Interviewer: The target is a DUF5753 domain-containing protein from Burkholderia: MNSSRQEGARVMRNQLIERSANLISGNNSDALGVALREFFPGLKHAFVINWIPDQSEDIYWVLVDPTSIAQIEIARGEDAKFYLPKLQMVELASYQNKRHSRDVREKLAMALELIKSLP

The starting antibody Fv is: VH: EVQLVESGAEVKKPGSSVKVSCKASGDTSKFYTISWVRQAPGQGLEWMGGILVRFGTANYAQKFQGRVTITADESTSTAYMELSSLRSEDTAVYYCARDDLNTDIPISMYAAMDVWGQGTTVTVSS VL: QSALTQPASVSGSLGQSVTISCTGSSSDFARRLYVSWYQQHPGKAPNLMIYDTDRPSGVSNRFSGSKSGNTASLTISGLQAEDEADYYCSSLTRGRRLVFGGGTKLTVL

Co-folded model of the target and the binder:
């Protein structure tokens, strides 16, 4: 029972690390990675905390430093060719004061641990 | 209320460099960019580049890539623009301008410069 | 050249309306422009009047922005003497580089 929980936490940690590395790597096939590298040249970490798909756009919340969350809106489909990504910056304290699902709270807690411990 | 105050006028010789500062004061947002926009006498506005102050990361207009360096010091709320290898056509007023990223409205970065400095006149005389 | 094309000048009489156009002229622009508009009086810094089609707080409702395809427009209704100024559009290219149009001198007759 406890080993299943520990494995779940380990999988989440590895997924956050792997996704962050992929977003930073310069791979041009990932629209979020392209936007992040354009907004934040030289970014070291990008932990995706939440993603809300919509008919016309994807909305991401990304932990980009120990106190800052980037809210990034990316147009879908044909509109992606014509509309640039939009950015809103959110203070971590303001984000934490909002109601979040358990999954988002767990990802944020793990991401905060990672961003403080990694070089 | 936010204000941007730039450093004083400069007279420079061709081939030298100039560094202009832009200090943000008042109730500044935690997340903002500073852009540098120049205007030669009788000419239009020309964006040189910008910086996201908290992260210290800059973008440059292609025309100025390699000649301009934009930096920021978050602790003093000050951005700097340094233009090297000056020519007579670099004679202009150099403005700094702010784009606030900590609002309720998502924007494209640099697209909504709502506060401007007073301008710094740089004269390059041969 | 990546440029936004504006007419060099426009004029209108007190109380009338004018429209200033801004058209993308480079393959570097998206077909649908996110255009901002700035007003500049002689010897002063520019002021943001319109972001895309939205009017910032404190800007008179006589100023409105619209767009269709690769062209954005600034409309100034109820012209006043103080509206006599230079007007610049701006937009982003790929790679987060901003460009300005060449500017339009508005003369109020």
């Amino acid at each position: 029972m406890n080993s299943s929980r520990q494995e779940g936490a380990r999988v989440m940690r590895n997924q956050l690390i792997e996704r962050s590395a992929n977003l930073i790597s310069g791979n041009n096939s990932d629209a979020l990675g392209v936007a992040l590298r354009e907004f934040f040249p030289g970014l070291k970490h990008a932990f995706v905390i939440n993603w809300i798909p919509d008919q016309s756009e994807d909305i991401y919340w990304v932990l980009v430093d120990p106190t800052s969350i980037a809210q990034i809106e990316i147009a879908r489909g044909e509109d992606a060719k014509f509309y640039l990504p939009k950015l809103q910056m959110v203070e971590l304290a303001s984000y934490q004061n909002k109601r979040h699902s358990r999954d988002v709270r767990e990802k944020l807690a793990m991401a905060l641990e990672l961003i403080k411990s990694l070089p | 209320e936010v204000q941007l105050v730039e450093s004083g006028a400069e007279v420079k010789k061709p081939g030298s460099s100039v560094k202009v500062s832009c200090k943000a004061s008042g109730d500044t947002s935690k997340f903002y960019t500073i852009s540098w926009v120049r205007q030669a006498p009788g000419q239009g506005l020309e964006w040189m580049g910008g910086i996201l102050v908290r992260f210290g990361t800059a973008n440059y207009a292609q025309k100025f890539q390699g000649r301009v360096t934009i930096t920021a010091d978050e602790s003093t709320s000050t951005a700097y623009m340094e233009l090297s290898s000056l020519r007579s056509e670099d004679t202009a007023v150099y403005y700094c301008a702010r784009d606030d990223l900590n609002t309720d409205i998502p924007i494209s970065m640099y697209a909504a410069m709502d506060v401007w400095g007073q301008g710094t006149t740089v004269t390059v005389s041969s | 050249q990546s440029a936004l094309t504006q007419p060099a000048s426009v004029s209108g009489s007190l109380g009338q309306s004018v429209t200033i156009s801004c058209t993308g002229s480079s393959s570097d622009f998206a077909r649908r422009l996110y255009v901002s508009w700035y007003q500049q009086h002689p010897g002063k810094a520019p002021n943001l009047m319109i972001y895309d089609t939205d009017r910032p707080s404190g800007v008179s409702n006589r100023f409105s922005g619209s767009k269709s395809g690769n062209t954005a427009s600034l409309t100034i209704s109820g012209l006043q003497a103080e509206d006599e100024a230079d007007y610049y559009c701006s937009s982003l290219t790929r790679g987060r580089r901003l460009v300005f149009g060449g500017g339009t001198k508005l003369t109020v007759l």

Where do they meet?

Designer: The heavy chain covers the target's Phe39 to Pro41, Val64 to Ser68, and a strand running from Lys86 to Glu91. The light chain meets Glu38 and Phe82 to Lys86. Binder residues carry H: or L:, target residues have no prefix, and numbering is sequential along each chain. Every structure and binding outcome here is predicted, not measured.

Interviewer: How does H:M109Y with L:Y34F fare?

Designer: It comes out behind the start in the prediction. In CDR-H3, H:Tyr109 keeps methionine's contact with Phe39, hydrogen-bonds to its backbone and reaches Leu87. In CDR-L1, however, L:Phe34 loses tyrosine's contact with Lys86, and L:Arg32 now sits near that like charge. Either mutation could be responsible.

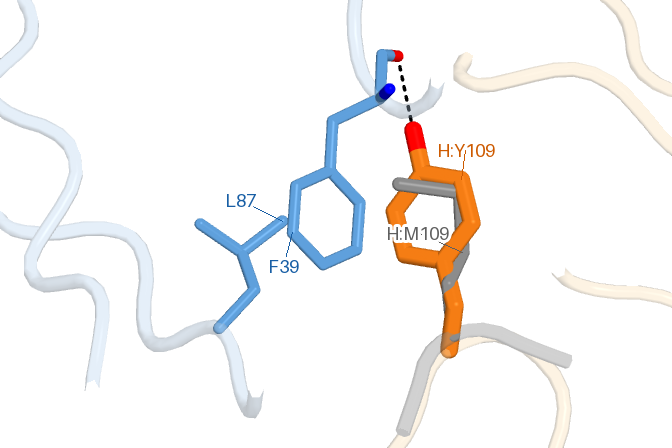
H:M109Y is shown with Phe39 and Leu87, with the old side chain gray, the new one orange and target residues blue. Here and below, any dashes link polar atoms that lie close in one sampled model; the text counts only contacts that most of the models share.

Interviewer: What about H:F31G?

Designer: Predicted affinity decreases sharply. H:Phe31, in CDR-H1, lies against Ser68, Met89, Val90 and Glu91. With glycine, no reliable binding arrangement emerges, suggesting that this side chain is an anchor.

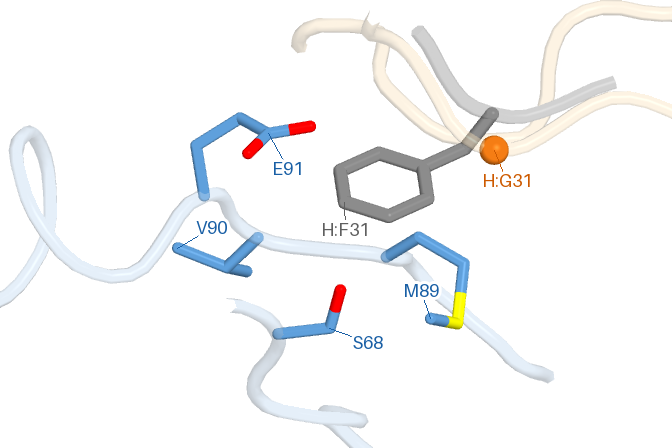
H:F31G is shown with Ser68, Met89, Val90 and Glu91.

Interviewer: And H:T57A with H:L101E?

Designer: That mutant is a poorer predicted binder. H:Thr57 in CDR-H2 touches Pro41, while H:Leu101 in CDR-H3 rests against Met89 and pairs with its backbone. A charge beside that hydrophobic residue may be costly, but the mutant's placement is too uncertain to tell.

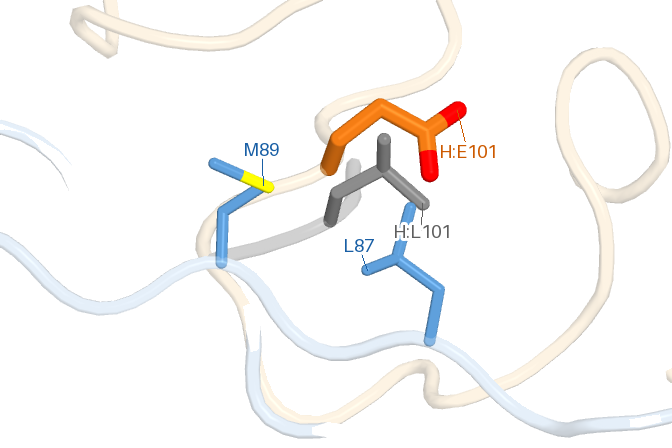
H:L101E appears beside Leu87 and Met89.

Interviewer: What do H:F31M and L:R32N do?

Designer: The score is about level, so the start remains the running best. H:Met31 keeps only Met89 of the ring's partners, and H:Arg54 loses its hydrogen bonds to Thr67 and Ser68. L:Asn32 gives up Phe82 and a hydrogen bond to Tyr83 but bonds to the Leu84 backbone, which may compensate.

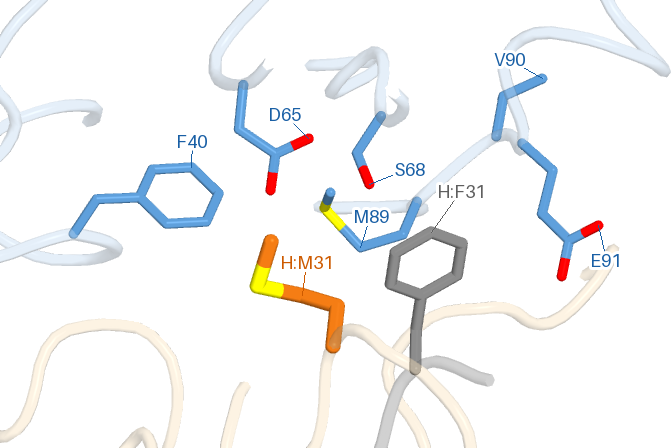
H:F31M is shown with Phe40, Asp65, Ser68 and Met89 to Glu91.

Interviewer: How about H:K30N with H:F31V?

Designer: It is expected to be a much weaker binder. It replaces both H:Lys30, which leans on Glu91, and the neighbouring ring, and has no dependable modelled fit. Valine may be too short to span the ring's patch, though its effect isn't isolated.

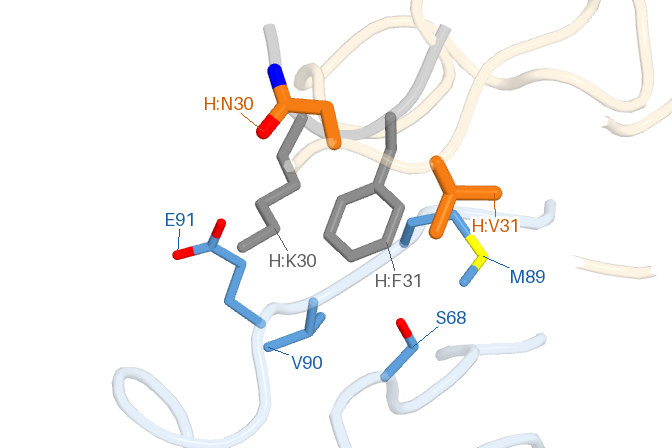
H:F31V and H:K30N appear with Ser68 and Met89 to Glu91.

Interviewer: And L:A30G with L:Y34E?

Designer: Predicted affinity is essentially unchanged, and neither is kept. L:Glu34 turns tyrosine's contact with Lys86 into a salt bridge, while L:Gly30 loses most of alanine's contact with Phe82. A gain and a loss may cancel.

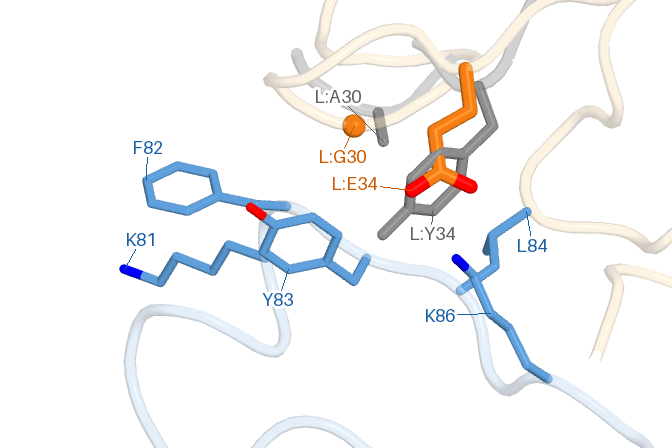
L:Y34E and L:A30G are shown with Lys81 to Leu84 and Lys86.

Interviewer: What happens with H:F31Y and H:S108L?

Designer: This mutant comes out ahead in the prediction and becomes the running best. H:Tyr31 retains phenylalanine's contacts and adds hydrogen bonds to Ser68 and the Thr67 backbone. In CDR-H3, H:Leu108 settles against Leu84 and Lys86, which serine only grazes. Both the hydroxyl and the added hydrophobic surface plausibly help.

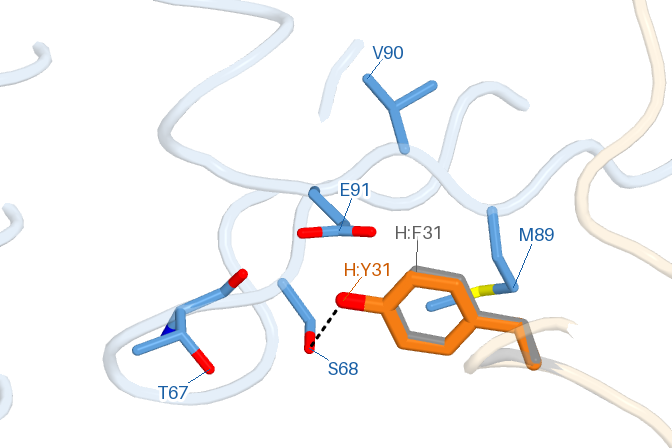
H:F31Y appears with Thr67, Ser68 and Met89 to Glu91.

Interviewer: What about H:Y31F with H:P106Q?

Designer: It is far inferior to the running best by the score. H:Phe31 forfeits the hydroxyl's hydrogen bonds. In CDR-H3, H:Gln106 stays against Lys86 to Gln88 but loses proline's contact with Glu73. Proline's rigidity may also help neighbouring H:Ile107 pair with the Leu87 backbone.

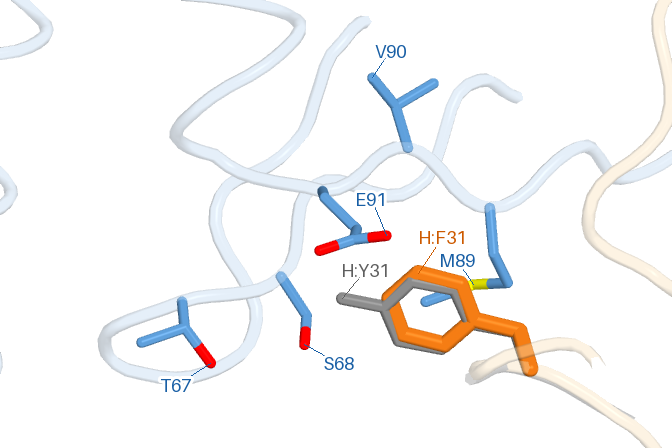
H:Y31F is shown with Thr67, Ser68 and Met89 to Glu91.

Interviewer: And H:T57A with H:I105K?

Designer: Predicted affinity increases, and both are carried forward. H:Ala57 keeps Pro41 but loses the Phe40 contact threonine has in the previous running best. Position 105 in CDR-H3 only brushes Gln88 either way. L:Arg31 no longer sits near the like-charged Lys81, but the mutated residues' contacts don't explain the gain. Alanine's acceptance here does point to H:L101E as the earlier liability.

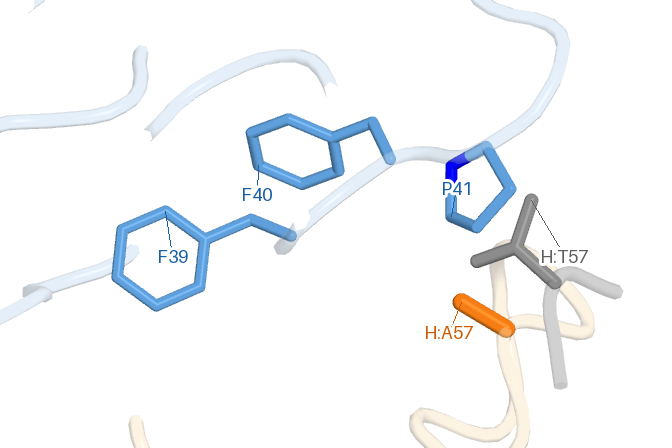
H:T57A appears beside Phe39, Phe40 and Pro41.

Interviewer: How does H:K105R with L:R94N compare?

Designer: It roughly ties in the prediction, so the running best stands. H:Arg105 skims Gln88 just as lysine does, and L:Asn94 in CDR-L3 loses only a marginal contact with Lys81.

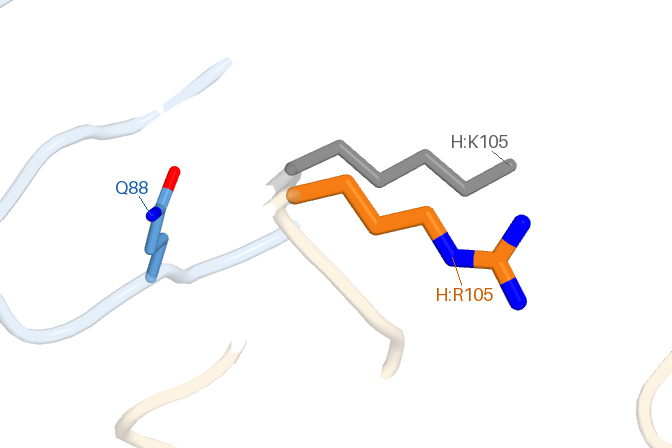
H:K105R is shown near Gln88.

Interviewer: What do H:Y31L and H:F55Y do?

Designer: They make a much poorer predicted binder. H:Leu31 keeps only Met89 and loses tyrosine's hydrogen bonds. In CDR-H2, H:Tyr55 gains a hydrogen bond to Asp65 but loses phenylalanine's contacts with Val64 and Met89. Since methionine at 31 is tolerated with similarly sparse contact, position 55 may share the blame.

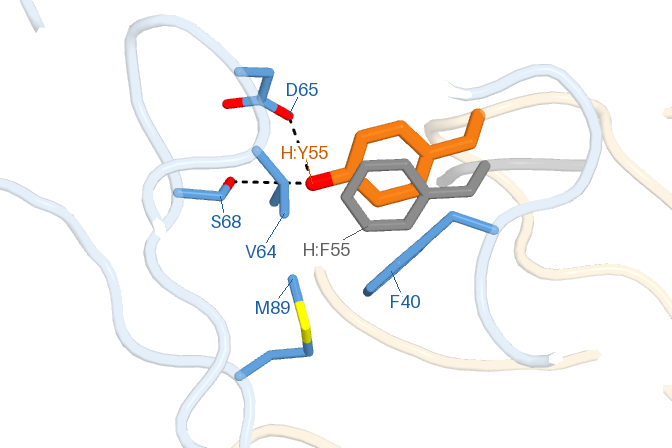
H:F55Y appears with Phe40, Val64, Asp65, Ser68 and Met89.

Interviewer: And H:Y31R with L:T93M?

Designer: It falls far behind in the prediction, with no trustworthy docking. L:Thr93 in CDR-L3 hardly reaches Leu84, so the likelier cause is exchanging the ring beside Met89 and Val90 for a flexible, charged side chain.

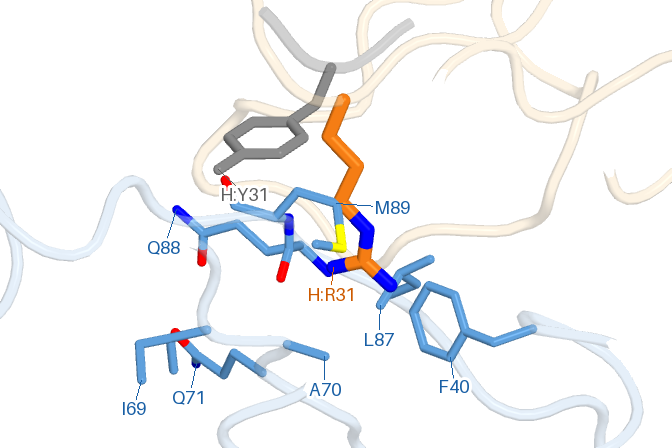
H:Y31R is laid onto the earlier design's pose, with Phe40, Ile69 to Gln71 and Leu87 to Met89.

Interviewer: How about L:R31Y with L:T93F?

Designer: Predicted affinity holds about steady, and neither is adopted. L:Tyr31 in CDR-L1 lies against Phe82 as arginine does, and L:Phe93 is as peripheral to Leu84 as threonine. The rings find no new partners.

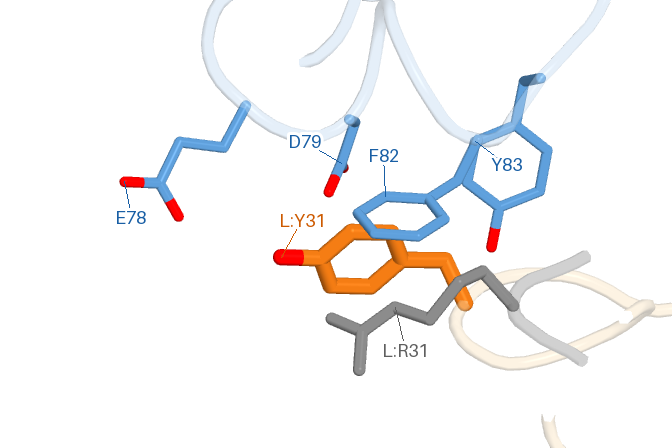
L:R31Y is shown with Glu78, Asp79, Phe82 and Tyr83.

Interviewer: What happens with L:R96V?

Designer: It is superior by the score and becomes the running best. In CDR-L3, L:Val96 stays against Glu38 and Phe39 but gives up arginine's salt bridge to Glu38. Meanwhile, H:Asn59 gains a hydrogen bond to the Glu38 backbone, H:Ala57 shifts from Pro41 to Phe40, and L:Ala30 gains contact with Phe82. The smaller side chain may let the surrounding loops settle more closely.

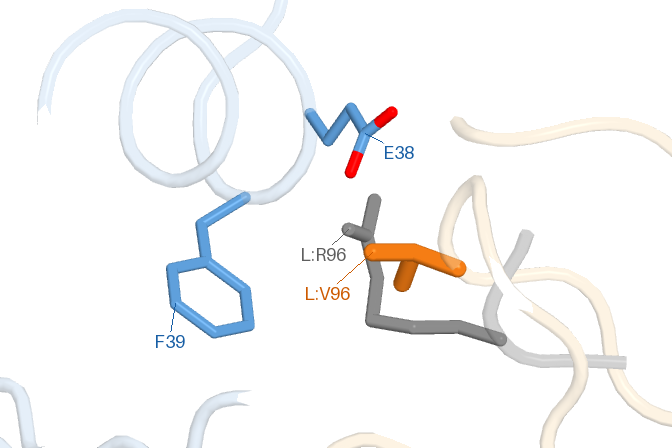
L:R96V appears beside Glu38 and Phe39.

Interviewer: And H:Y31N with H:L52G?

Designer: Predicted affinity decreases steeply, and the binding geometry becomes uncertain. Asparagine lacks tyrosine's broad ring, and glycine removes the CDR-H2 side chain that meets Phe40. Both losses of hydrophobic surface could matter.

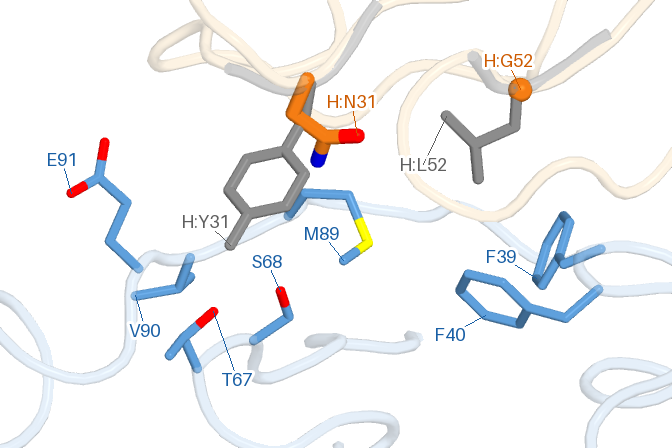
H:Y31N and H:L52G are laid onto the earlier design's pose, with Phe39, Phe40, Thr67, Ser68 and Met89 to Glu91.

Interviewer: What about H:F55H with H:A57V?

Designer: This is expected to be a far weaker binder. H:His55 keeps Phe40 and hydrogen-bonds to Asp65 but loses Val64 and Met89, while H:Val57 moves from Phe40 to Pro41. Hydrogen bonds from H:Lys30 to Thr67 and L:Arg94 to Ala80 also disappear. As with tyrosine at 55, a polar bond seems a poor trade for hydrophobic contact, though neither substitution is isolated.

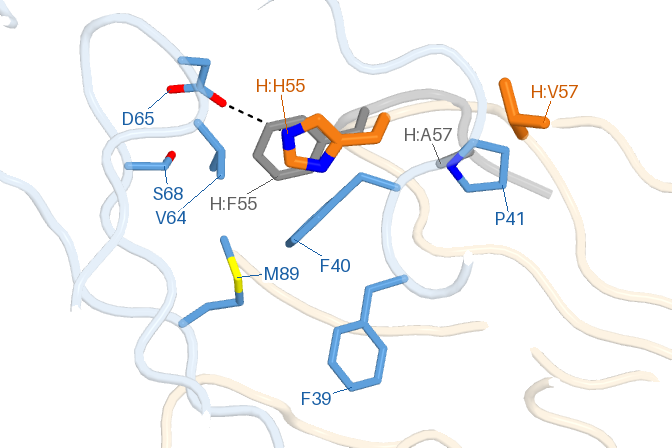
H:F55H and H:A57V are shown with Phe39 to Pro41, Val64, Asp65, Ser68 and Met89.

Interviewer: Which design is best overall?

Designer: The one carrying H:F31Y, H:T57A, H:I105K, H:S108L and L:R96V, a far better predicted binder than the start: VH: EVQLVESGAEVKKPGSSVKVSCKASGDTSKYYTISWVRQAPGQGLEWMGGILVRFGAANYAQKFQGRVTITADESTSTAYMELSSLRSEDTAVYYCARDDLNTDKPILMYAAMDVWGQGTTVTVSS VL: QSALTQPASVSGSLGQSVTISCTGSSSDFARRLYVSWYQQHPGKAPNLMIYDTDRPSGVSNRFSGSKSGNTASLTISGLQAEDEADYYCSSLTRGVRLVFGGGTKLTVL

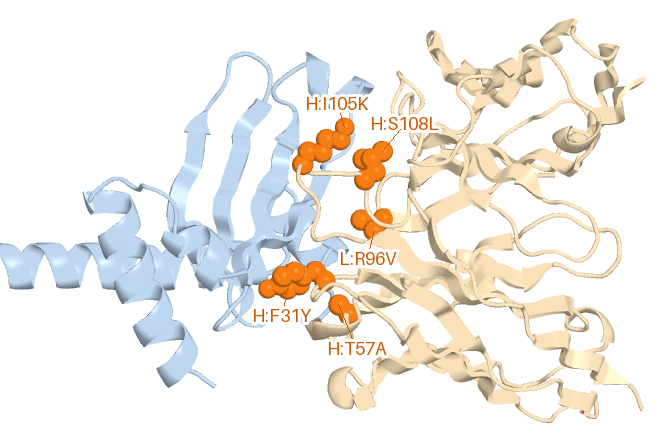
The whole final complex is shown with the target pale blue, the binder pale orange and side chains that differ from the start as orange spheres.

Interviewer: So what does this target want from a binder?

Designer: The predictions favor hydrophobic cover around Met89 and Phe40, supplied by H:Tyr31, H:Phe55, H:Leu52 and H:Leu101. At its edge, the tyrosine hydroxyl bonds to Thr67 and Ser68, and H:Arg54 forms a salt bridge with Asp65.

They also favor a CDR-H3 that pairs backbone to backbone with Leu87 and Met89, with H:Pro106 alongside and a hydrophobic H:Leu108 against Leu84. CDR-L1 covers Phe82 to Leu84 and tolerates more variety. Near Glu38 to Phe40, the compact H:Ala57 and L:Val96 suit the modelled fit, even without a salt bridge.

Avoid glycine at heavy position 31, and treat short or charged residues there as risky. With less certainty, because the mutations come in pairs, avoid polar rings at heavy 55, glycine at 52, a charge at 101 and losing the proline at 106.